# Mutating a nanobody against a Gilvimarinus NTF2 family protein

The target was a nuclear transport factor 2 (NTF2) family protein from Gilvimarinus. The site was largely helical, bordered by loops and a little strand, and the binder was a nanobody.

Target sequence: MPYFINRYTVAAVLFWLSSSVLAAPLETLIEGQTRAYNNHDVDAYSGYFHPDIEVYNYPDHPITAGHGALVEATSKTFKERKPQAVVENIMVLGDKAVTLEKASFNAGGMRRTAKIIKIYQFQDGLIRRMTFMN

Starting nanobody: QLQLQESGPGLVKPSETLSLTCTVSGGSIISPLYLWSWIRQPPGKGLEWIGHILYSGITKYNPSLKNRVTISVDTSKNQFSLKLSSVTAADTAVYYCARFSARRSRIDSRGQGTLVTVSS

Numbering is sequential along each chain, with no antibody scheme applied. At the start, all three CDRs and framework Trp49 met the target's helical stretch from Ala24 to Arg35, with further contacts to target Tyr48, Asp124 and Leu126.

All structures and effects here came from a structure prediction model and may not reflect real binding. Each variant was made from, and compared with, the best design so far, called the reference.

## 1. Valine in place of Pro32

Pro32 in CDR1 rested against target Tyr48. With valine swapped in, the nanobody ended up a stronger predicted binder and became the reference. Val32 reached target Gly47 as well as Tyr48, and the pose shifted, bringing binder Ala102 onto target Leu29. Removing proline's backbone constraint may have let the loop settle more comfortably.

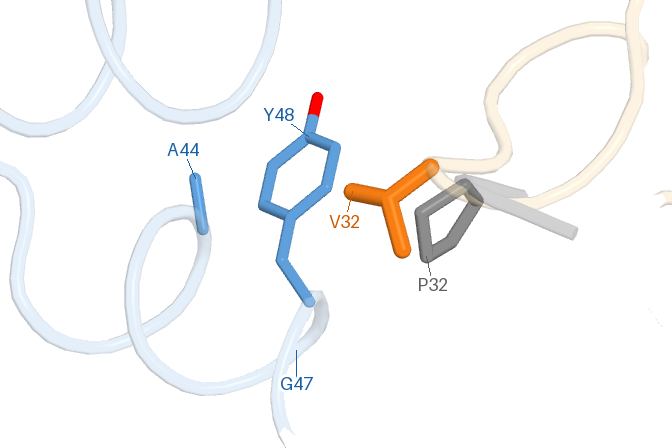
Valine (orange) in place of Pro32 (gray), with target Ala44, Gly47 and Tyr48 (blue). Throughout, dashed lines are the polar contacts of just the one model drawn; the text counts only contacts that most of the models share.

## 2. Aspartate in place of Lys60

Lys60 in CDR2 lay against target Ala24 and Glu27 and formed salt bridges with Glu27 and Glu31. Swapping in aspartate left a far weaker predicted binder, which could not be placed reliably. The charge reversal probably turned attraction to those glutamates into repulsion.

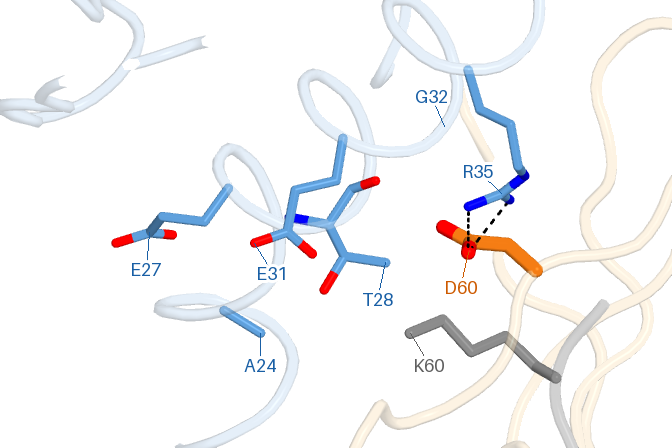
Aspartate in place of Lys60, with target Ala24, Glu27 and Glu31.

## 3. Glutamine in place of Ile58, proline in place of Arg103

Ile58 in CDR2 sat against target Thr28, Glu31 and Arg35, while Arg103 in CDR3 grazed target Asp124 and Gly125. Modelling the pair suggested much poorer binding, and no dependable pose emerged. Glutamine may have spoiled nonpolar packing, or proline may have distorted CDR3; their effects could not be separated.

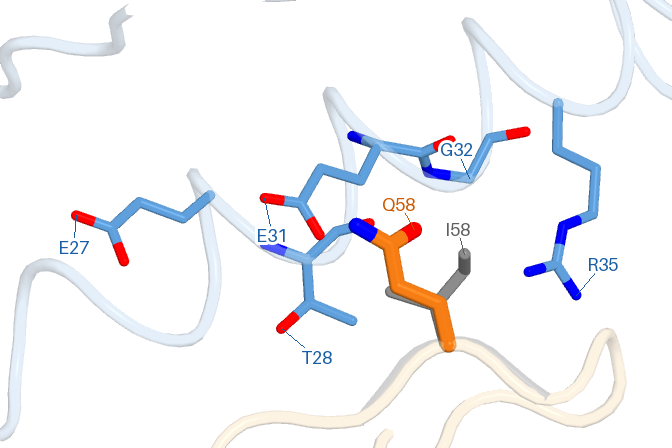
Glutamine in place of Ile58, overlaid on the reference pose, with target Thr28, Glu31 and Arg35.

## 4. Asparagines in place of Leu54 and Tyr55

Both CDR2 residues touched the target lightly, Leu54 at Thr28, Gly32 and Tyr48, and Tyr55 at Ala44. For this binder, the two asparagines severely hindered predicted binding. The complex's arrangement became uncertain. Losing hydrophobic bulk was a plausible cause, though neither mutation could be blamed individually.

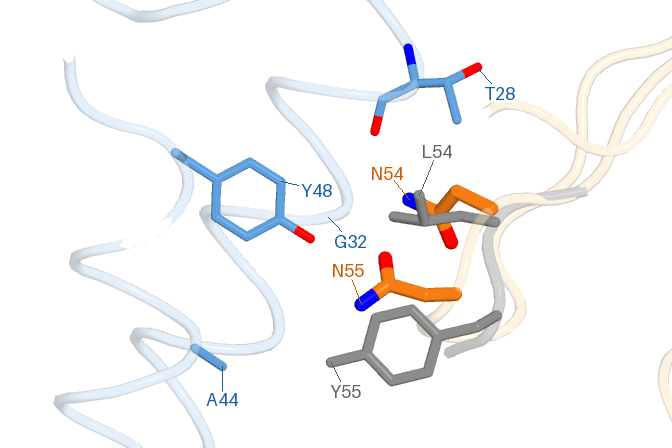
Asparagines in place of Leu54 and Tyr55, overlaid on the reference pose, with target Thr28, Gly32, Ala44 and Tyr48.

## 5. Leucine in place of Val32

Val32 in CDR1 contacted target Gly47 and Tyr48. Leucine was roughly neutral for predicted binding, so the reference kept valine. The longer side chain also reached target Ala44, and binder Ile107 met target Val10. There seemed to be room for a larger aliphatic residue, but the added contacts brought no clear benefit.

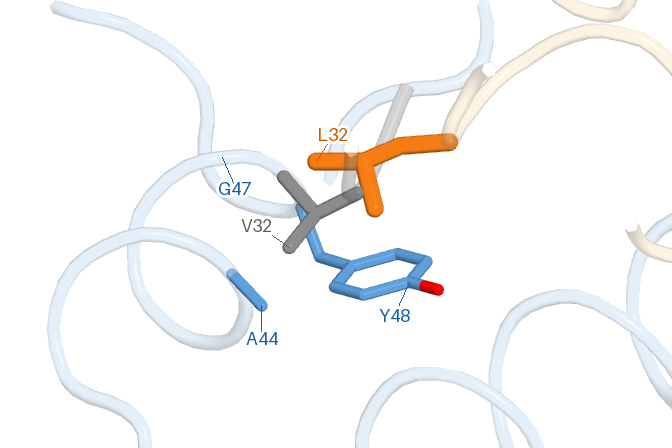
Leucine in place of Val32, with target Ala44, Gly47 and Tyr48.

## 6. Tyrosine in place of Leu33

Leu33 in CDR1 leaned on Leu126, in a target strand. With tyrosine there, the nanobody ended up a far weaker binder in the prediction, without a trustworthy pose. The leucine pairing probably could not accommodate a bulky ring with a polar tip.

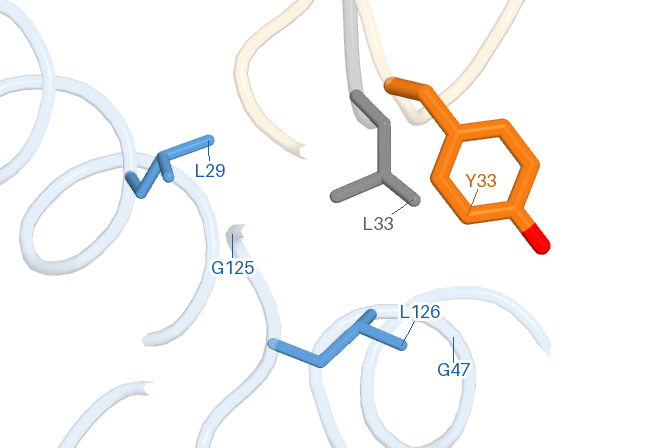
Tyrosine in place of Leu33, overlaid on the reference pose, with target Leu29, Gly125 and Leu126.

## 7. Phenylalanine in place of Val32

The reference's Val32 still lay against target Gly47 and Tyr48. Swapping in phenylalanine left a weaker predicted binder. The ring kept those contacts and added target Ala44, as leucine had, but the pose moved and binder Ala102 left target Leu29. A rigid aromatic group was perhaps more than this position could comfortably hold.

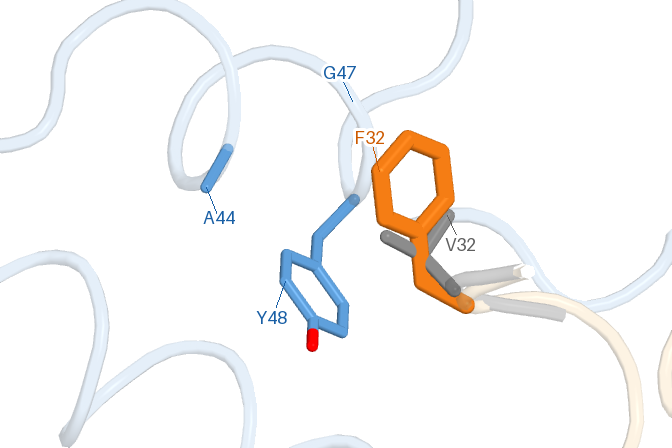
Phenylalanine in place of Val32, the reference overlaid on the new pose, with target Ala44, Gly47 and Tyr48.

## 8. Glutamine in place of Leu35

Leu35 in CDR1 covered target Pro25 and Thr28. Modelling glutamine suggested far poorer binding, and the nanobody's position was left unresolved. An amide would likely find too few hydrogen-bond partners against a proline ring and a threonine methyl group.

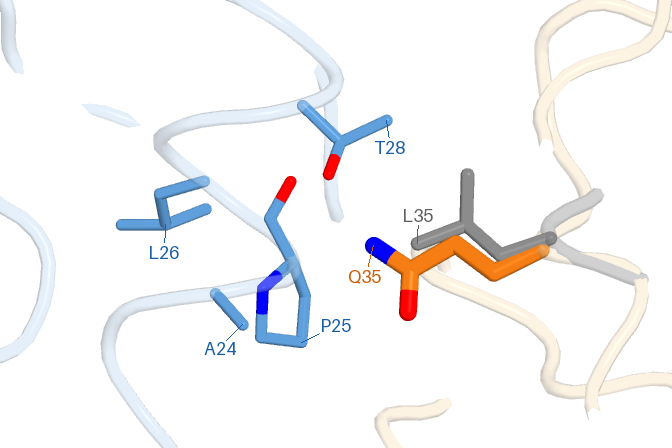
Glutamine in place of Leu35, overlaid on the reference pose, with target Pro25 and Thr28.

## 9. Valine in place of His52, glutamate in place of Phe100

His52 in CDR2 contacted target Ala24 and Thr28, hydrogen bonding to the latter, and Phe100 in CDR3 lay on target Pro25. Together the mutations greatly hindered predicted binding. No reliable complex emerged. Valine's side chain cannot make that hydrogen bond, and glutamate would put charge against a nonpolar ring, so either or both could have been responsible.

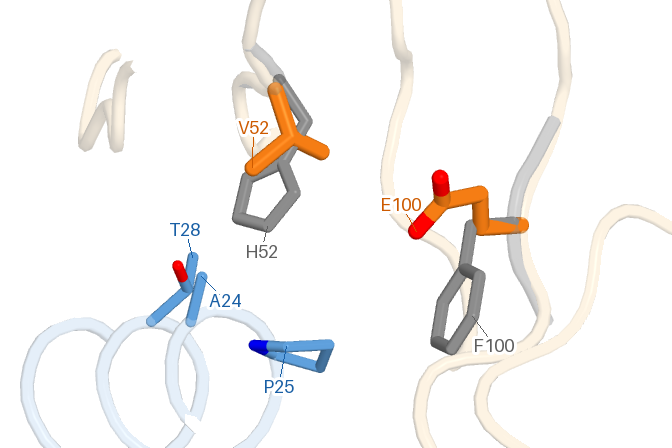
Valine in place of His52 and glutamate in place of Phe100, overlaid on the reference pose, with target Ala24, Pro25 and Thr28.

## 10. Asparagine in place of Arg103

Arg103 in CDR3 only brushed Asp124 and Gly125 in a target loop. Asparagine was strongly unfavorable for predicted binding. It settled against Asp124, but the pose shifted, parting binder Val32 from target Gly47 and binder Ala102 from target Leu29. Arginine's light contacts hardly explained so large an effect; its charge near the aspartate may have mattered.

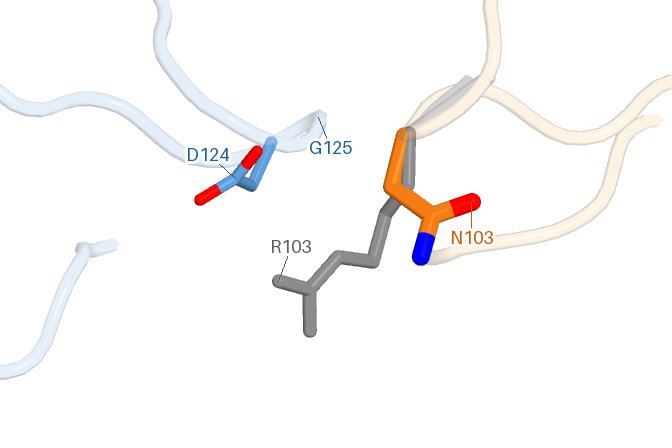
Asparagine in place of Arg103, the reference overlaid on the new pose, with target Asp124 and Gly125.

## 11. Tyrosine in place of Ile58

Binder Ile58 fitted against target Thr28, Glu31 and Arg35. With tyrosine swapped in, predicted binding ended up far weaker. Tyr58 found no consistent contact in the altered pose, and binder Lys60 lost its packing against target Glu27 and its salt bridge to Glu31. The ring was probably too large to sit against the helix.

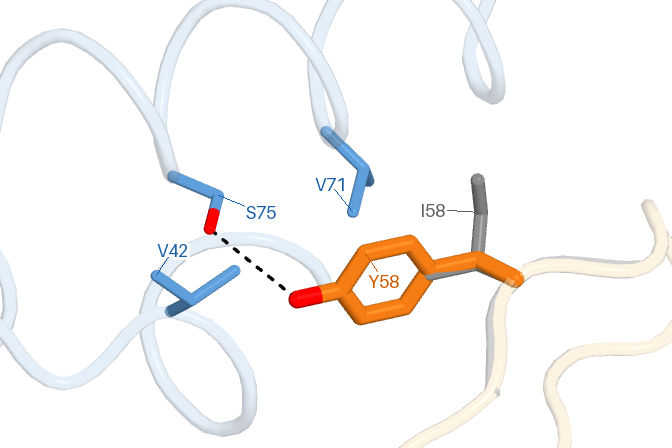
Tyrosine in place of Ile58, the reference overlaid on the new pose, with target Val42, Val71 and Ser75.

## 12. Serine in place of Leu54

Leu54 in CDR2 skimmed target Thr28, Gly32 and Tyr48. Swapping in serine left a much weaker predicted binder with no well-defined placement. Binder Tyr55 was intact this time, so Leu54 mattered in itself, perhaps by excluding water or supporting the loop's shape.

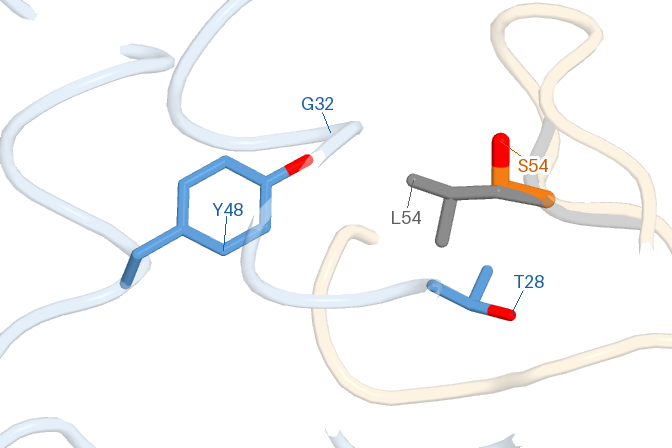
Serine in place of Leu54, overlaid on the reference pose, with target Thr28, Gly32 and Tyr48.

## 13. Threonine in place of Leu35

Binder Leu35 rested on target Pro25 and Thr28. Modelling threonine suggested much poorer binding and gave no convincing pose. Taken with the glutamine variant, this implied a need for leucine's nonpolar character, and possibly its reach.

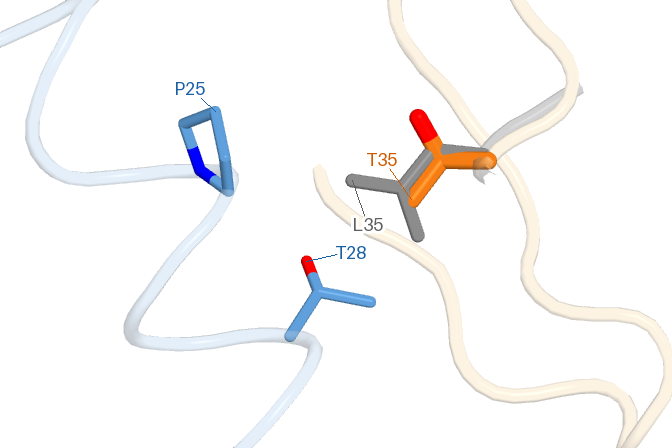
Threonine in place of Leu35, overlaid on the reference pose, with target Pro25 and Thr28.

## 14. Valine in place of Ile58

Ile58 in CDR2 spanned target Thr28, Glu31 and Arg35. For this binder, valine helped predicted binding, and the variant became the reference. Val58 contacted target Glu31, Gly32 and Arg35 in a shifted pose, perhaps because the smaller side chain seated differently on the helix. Binder Val32 and Ala102 lost target Gly47 and Leu29 respectively, so those contacts were apparently dispensable.

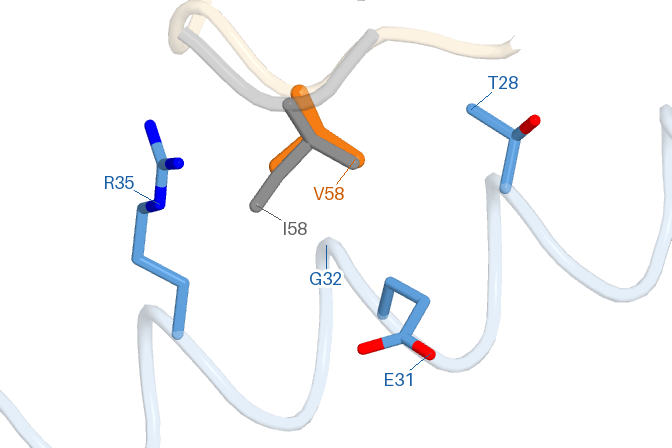
Valine in place of Ile58, with target Thr28, Glu31, Gly32 and Arg35.

## 15. Tyrosine in place of Phe100, arginine in place of Ser105

In CDR3, Phe100 lay on target Pro25, while Ser105 had no persistent target contact. The pair of mutations was favorable for predicted binding, and both entered the reference. Tyr100 stayed on Pro25 and Arg105 just reached target Asp95, while binder Trp49 and Leu54 lost contact with target Trp16 and Thr28 respectively. Keeping the ring while adding positive charge near an aspartate may have helped, but neither mutation was tested alone.

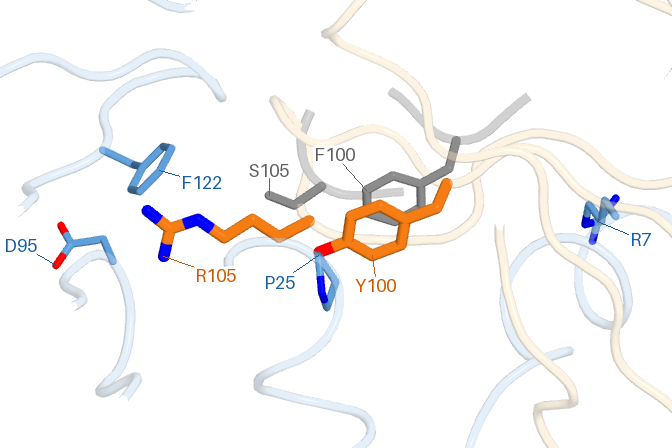
Tyrosine in place of Phe100 and arginine in place of Ser105, with target Arg7, Pro25, Asp95 and Phe122.

## 16. Isoleucine in place of Val58

Binder Val58 now touched target Glu31 and Arg35. With isoleucine restored, predicted binding ended up about the same, and valine stayed. Ile58 added target Thr28 and Gly32 to those contacts. Valine's earlier advantage may therefore have depended on the surrounding sequence; the contacts did not explain why.

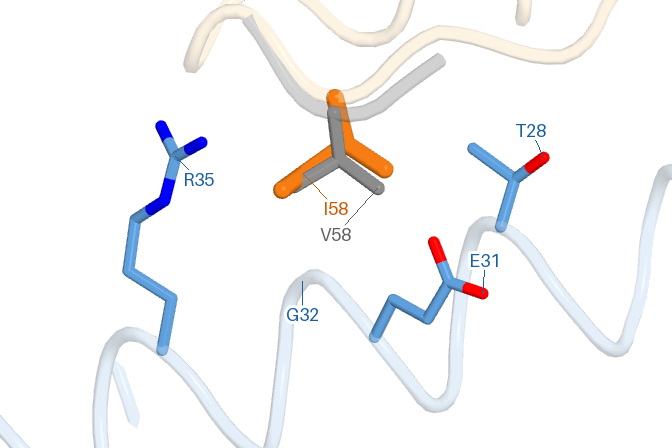
Isoleucine in place of Val58, with target Thr28, Glu31, Gly32 and Arg35.

## The resulting design

The best design was variant 15, carrying Val32, Val58, Tyr100 and Arg105. Its predicted binding was far better than the start's, and its interface was modelled with confidence. The framework took part too, with Leu47 on target Val13 and Leu14, and Trp49 on target Val21 and Ala24.

Final nanobody: QLQLQESGPGLVKPSETLSLTCTVSGGSIISVLYLWSWIRQPPGKGLEWIGHILYSGVTKYNPSLKNRVTISVDTSKNQFSLKLSSVTAADTAVYYCARYSARRRRIDSRGQGTLVTVSS

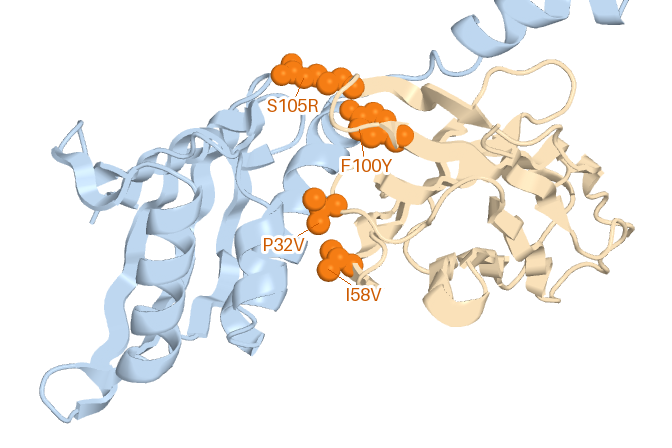
The final complex, with the target pale blue, the nanobody pale orange and side chains that differ from the start as orange spheres.

## What this target wants from a binder

Along the target's helical stretch, the predictions favored nonpolar packing with complementary charge alongside: binder Leu35 over target Pro25 and Thr28, valine or isoleucine at binder position 58, and Lys60 facing target Glu27 and Glu31. Every reference also kept His52 hydrogen bonded to target Thr28 and an aromatic residue at 100 on target Pro25, although these features were only removed together.

Around that core, they favored binder Leu33 against target Leu126, and both Leu54 and a valine or leucine at 32 near target Tyr48. Binder Arg103 was preferred beside target Asp124, while the case for Arg105 near target Asp95 was more tentative. They argued against aromatic rings at binder positions 32, 33 and 58, polar replacements for Leu35 or Leu54, negative charge at 60, and giving up Arg103, however slight its contacts looked.